A protein surface that mixes oily side chains with charged ones poses a chemical problem: a partner must cover the first kind without stranding the second away from water. This site on bacterial fructoselysine-6-P-deglycase is such a surface, and its partner here is a helical minibinder of 68 residues. Nothing here is measured; the structures and the outcomes alike are computed predictions.

The target: MRSVIWYAPGKKKGRQLGELASQWPMIYTVAAGPLRPLGYKEGIVTLMEFTWTHGCVIESGEFRHGPLEIVEPGVPFLFLLGNDESRHTTERAINFVKQRTDNVIVIDYAEISQGLHPWLAPFLMFVPMEWLCYYLSIYKDHNPDERRYYGGLVEY

The starting binder: MFDDFFDEIFRSMVRYARFLRRRYPGLSREIDAALRLFAFDPSRFRRLYRRFRRSSSSGDWKRALLDD

Each candidate makes one replacement in the best design so far, initially the starting binder.

Problem: K62, in the binder's third helix, rests on target I138 and forms a salt bridge with D141. How does binding shift, if at all, with K62V?

Solution: Predicted binding shifts sharply downward, and the candidate has no reliable placement. Valine is short and uncharged, so the missing salt bridge may be responsible.

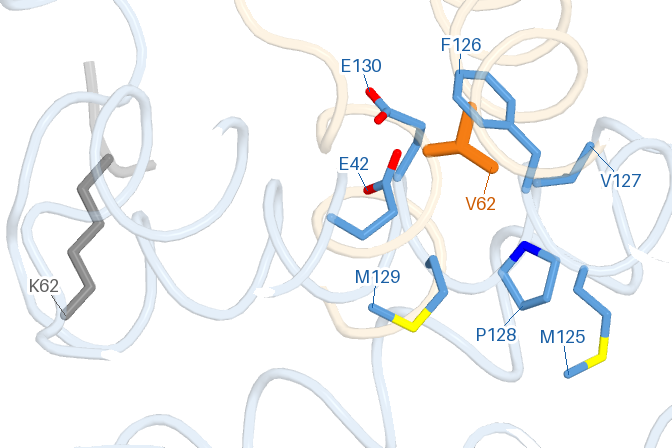
K62V laid onto the earlier design's pose, with the old side chain gray, the new one orange, and target residues including E42, F126 and E130 blue. Only one of the repeated predictions is pictured each time, with dashes for its possible hydrogen bonds; only those that persist from model to model count as bonds in the text.

Problem: F38, in the binder's second helix, lies against target F126 and V127. Does F38E improve binding, or is it a liability?

Solution: It's a severe predicted liability, leaving no trustworthy pose. A carboxylate probably pays too much to shed its water beside these hydrophobic residues.

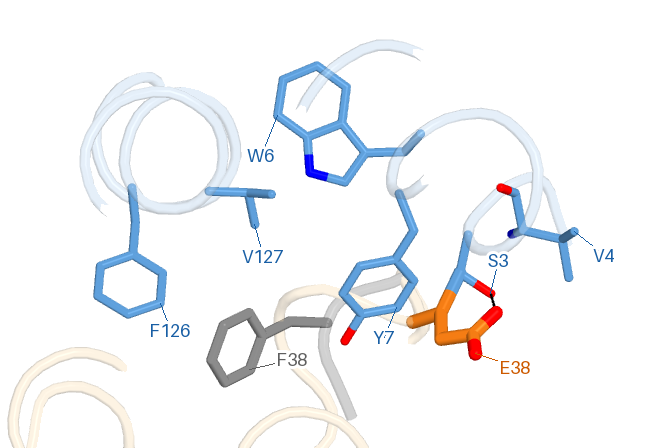
F38E, with target W6, Y7, F126 and V127.

Problem: R36, also in the binder's second helix, only grazes target R2. Would R36Y make the binder better?

Solution: Probably not; it looks far worse in the prediction, with no convincing complex. So faint a contact does not explain the loss.

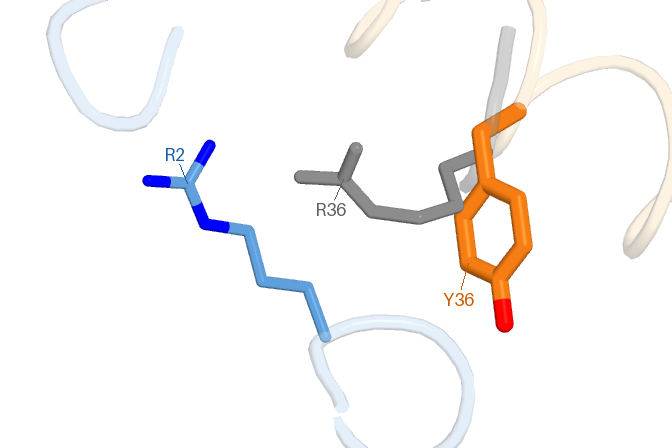
R36Y, with target R2.

Problem: The binder's R44, in helix two, leans on target Y7. Should R44P be considered a downgrade from the best design so far?

Solution: Yes, a predicted downgrade. Proline still touches Y7, but binder L48 loses that contact. Lacking a backbone amide hydrogen, proline may distort the helix.

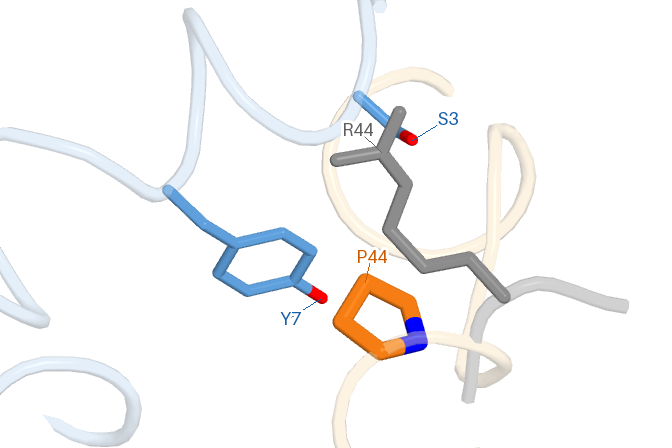
R44P, the old binder laid onto the new pose, with target S3 and Y7.

Problem: Return to binder K62, which meets target I138 and D141. Is K62M a gain or a loss for binding?

Solution: Seemingly a large loss, with no dependable pose predicted. Methionine has much of lysine's reach and suits a helix, yet fails as valine does, which suggests that the charge matters.

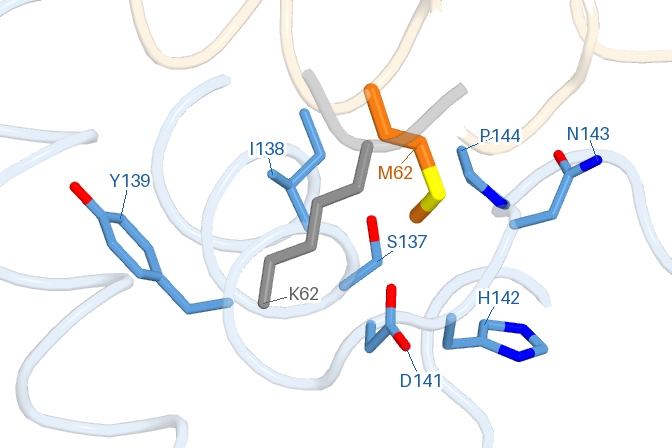
K62M, with target I138, D141 and their neighbours.

Problem: D41, in the binder's second helix, has no consistent partner on the target. How does binding shift with D41P?

Solution: It shifts downward in the model. Proline reaches target Y7, while binder F45 and L48 lose target W6 and Y7, respectively. A proline directly before the binder's own P42 may constrain the backbone awkwardly.

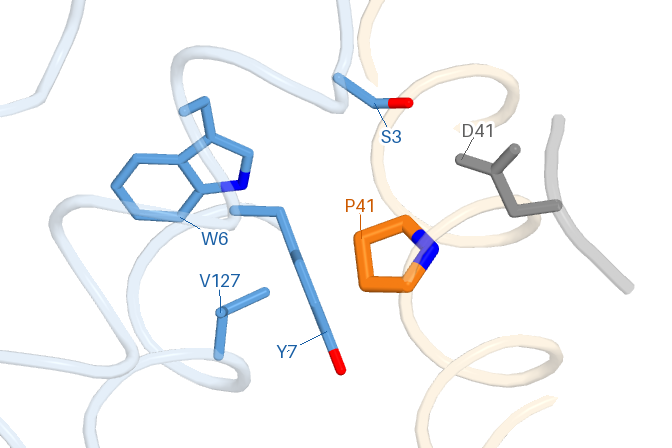
D41P, the old binder laid onto the new pose, with target W6, Y7 and V127.

Problem: L27, early in the binder's second helix, sits against target H117. Does L27E improve binding, or is it a liability?

Solution: It's a major liability by prediction, and the placement becomes uncertain. Leucine may supply nonpolar packing, against the target or within the binder, that glutamate cannot.

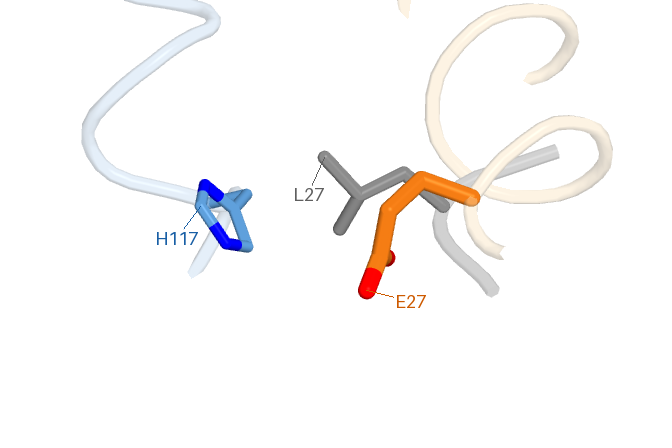
L27E, with target H117.

Problem: Nearby, binder E30 touches target H117 and hydrogen-bonds to its backbone. Would E30D make the binder better?

Solution: Probably not; predicted binding looks about unchanged, and E30 stays. Aspartate contacts target L116 and L120 and keeps the hydrogen bond, which may be why either acid serves.

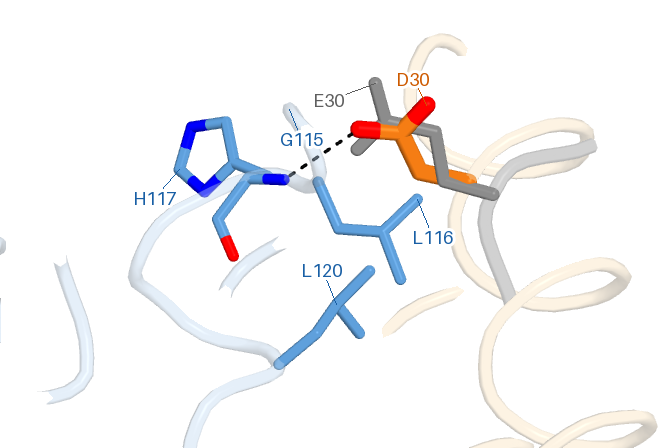
E30D, with target L116, H117 and L120.

Problem: L66, in the binder's third helix, nestles among target Y135, I138 and Y139, its backbone hydrogen-bonded to R15. Is L66A a downgrade?

Solution: Yes, a computed downgrade. Alanine makes no lasting contact. Binder L65 takes over target R15, Y135 and Y139, but apparently cannot make up for the missing bulk.

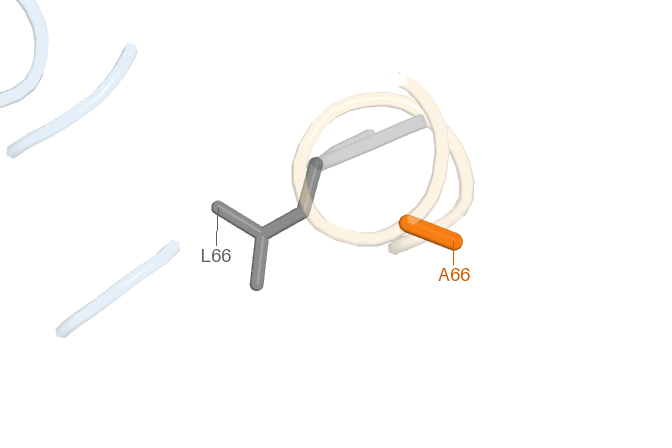
L66A, the old binder laid onto the new pose, with no target residue near enough to draw.

Problem: F5, in the binder's first helix, meets target F50. Is F5H a gain or a loss?

Solution: Seemingly neither; the prediction is a wash, so F5 stays. Histidine keeps F50, touches target T46 and hydrogen-bonds to E130. The new bond may only repay the cost of burying a more polar ring.

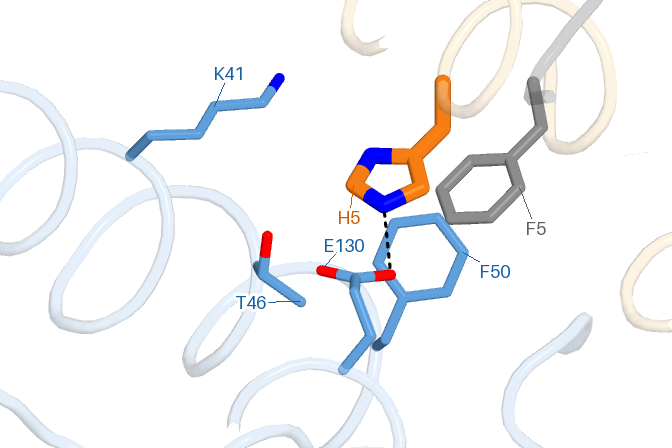
F5H, with target K41, T46, F50 and E130.

Problem: R53, late in the binder's second helix, forms a salt bridge with target D145. How does binding shift with R53H?

Solution: Predicted binding shifts downward. Histidine hydrogen-bonds to D145 in place of the salt bridge, but packing also changes along the helix, so the cause is unclear.

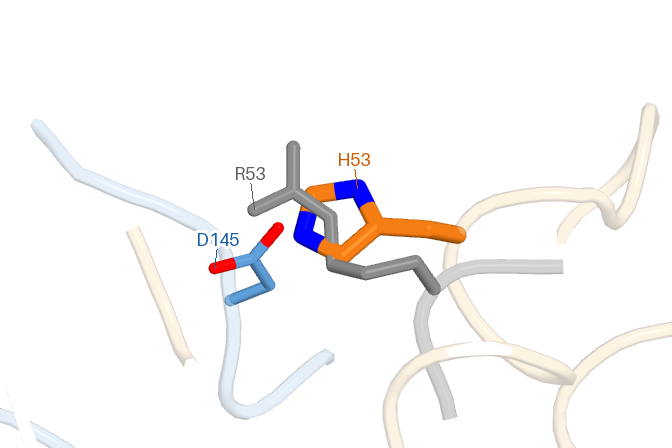
R53H, with target D145.

Problem: Consider binder F5 again, beside target F50. Does F5Y improve binding, or is it a liability?

Solution: It improves predicted binding and is carried forward. Tyrosine lies against target K41, T46 and F50 and hydrogen-bonds to T46 and E130. It plausibly combines phenylalanine's broad nonpolar face with a polar tip, whereas histidine trades one for the other.

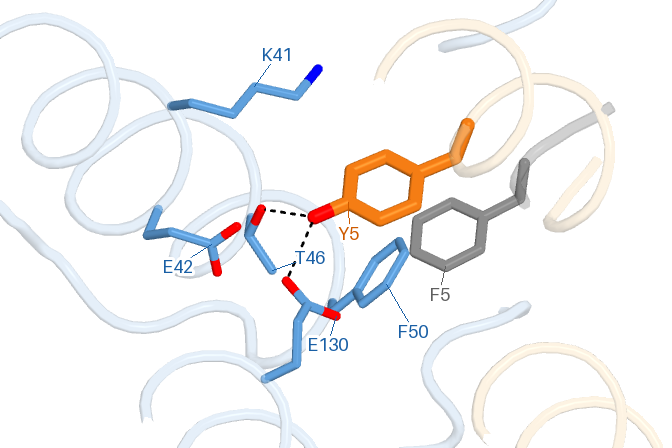
F5Y, with target K41, E42, T46, F50 and E130.

Problem: In the binder carrying Y5, R53 lies against target D145 and still pairs with its charge. Would R53E make the binder better?

Solution: Probably, yes; the prediction improves, and E53 is kept. Glutamate stays against D145, bringing like charges together, while binder K62 gains packing against target D141. These contacts do not readily explain the gain, since the acids should repel.

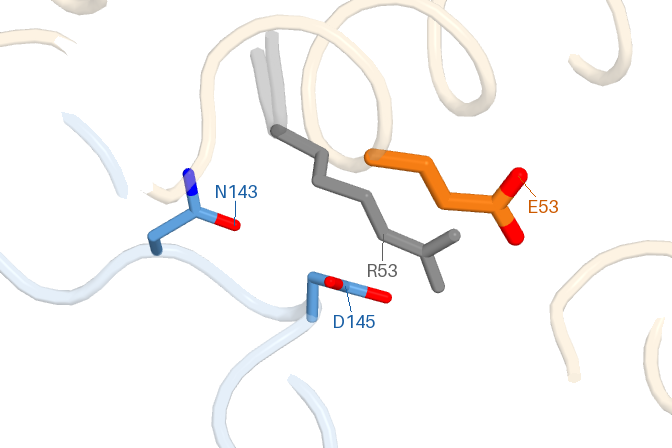
R53E, with target N143 and D145.

Problem: Next door, binder F52 touches target Y134, I138, N143 and P144, with a backbone hydrogen bond to N143. Is F52H a downgrade from the best design so far?

Solution: Yes, a modelled downgrade. Histidine hydrogen-bonds to target N143 and meets P144 and D145, but leaves Y134 and I138. That hydrophobic pair probably prefers the larger, oilier ring.

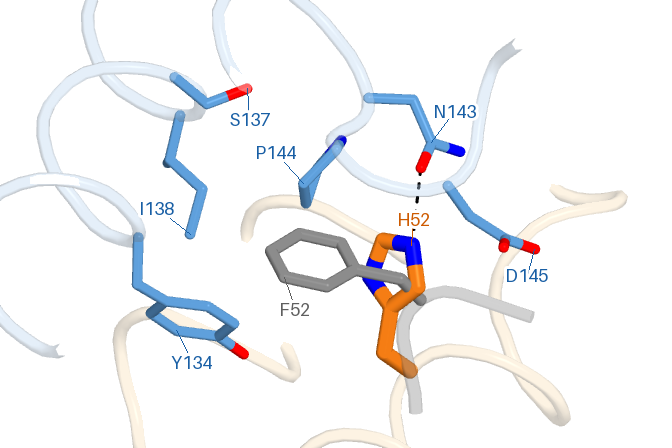
F52H, with target Y134, I138, N143, P144 and D145.

Problem: In the best design so far, the second helix's D41 now touches target V127. Is D41W a gain or a loss?

Solution: Seemingly a gain in predicted binding, and W41 joins Y5 and E53. Tryptophan spreads over target A8, F126, V127 and W131. Its broad ring likely covers a nonpolar patch that neither aspartate nor proline can fill.

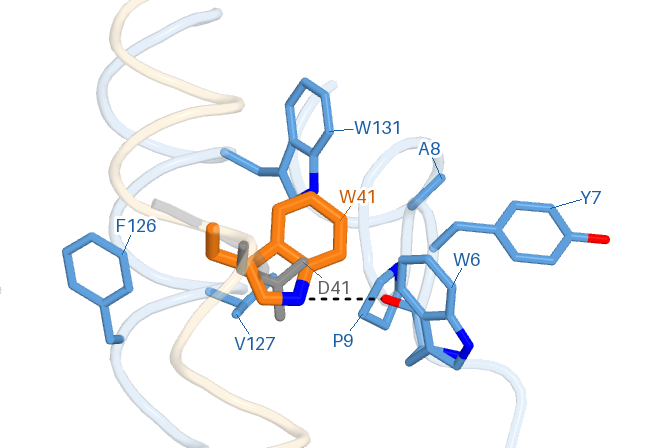
D41W, with target A8, F126, V127 and W131.

Problem: A turn further along, binder F45 spans target F126, V127, E130 and W131. How does binding shift with F45V?

Solution: It shifts downward in the prediction. Valine retains only F126, and is probably too short to bridge the patch.

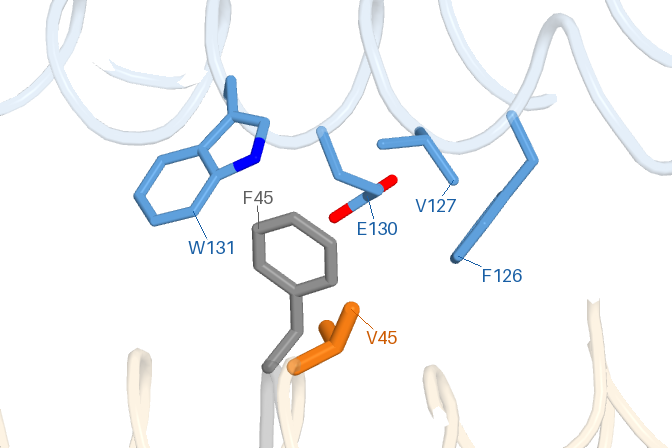
F45V, with target F126, V127, E130 and W131.

Problem: L65, in the binder's third helix, rests on target I138. Does L65F improve binding, or is it a liability?

Solution: Neither; it's predicted to be about neutral, so L65 stays. Phenylalanine also reaches only I138, suggesting that its extra bulk finds nothing more to cover.

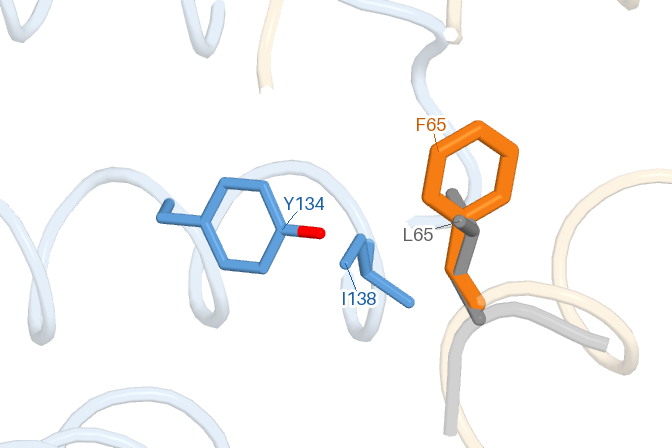
L65F, with target Y134 and I138.

The best design overall carries F5Y/D41W/R53E. It is predicted to be far better than the start, and its interface is modelled with confidence.

Its sequence: MFDDYFDEIFRSMVRYARFLRRRYPGLSREIDAALRLFAFWPSRFRRLYRRFERSSSSGDWKRALLDD

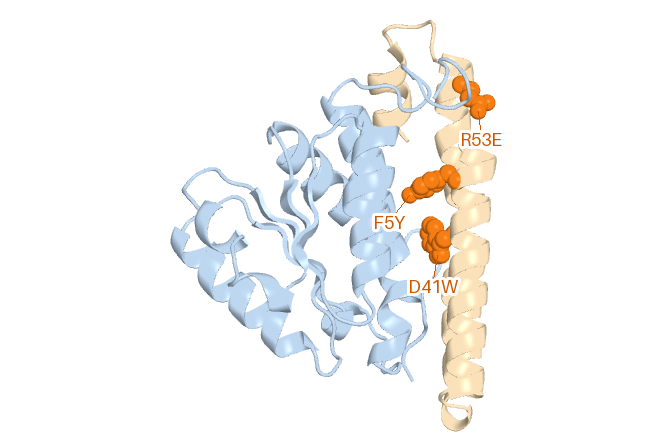
The whole final complex, target pale blue and binder pale orange, with side chains that differ from the start as orange spheres.

For this target, the predictions favor broad hydrophobic coverage with a few well-placed polar groups. At the centre, they favor aromatic side chains at binder positions 38, 41 and 45, over target F123, F126, V127 and W131. Position 5 does best with tyrosine, whose ring meets target F50 while it hydrogen-bonds to T46 and E130. Around target I138, the preference is for phenylalanine at binder position 52 and leucine's bulk at 66, while 65 accepts leucine or phenylalanine.

Among the polar positions, the predictions favor lysine at 62, opposite target D141, and either acid at 30, by the backbone of target H117. They also favor glutamate at 53, though its closeness to target D145 makes that a poor basis for a general rule. They disfavor acids in place of binder L27 or F38, smaller side chains at 45, 52 or 66, proline at 41 or 44, uncharged replacements at 62 and, for unclear reasons, tyrosine at 36 or histidine at 53.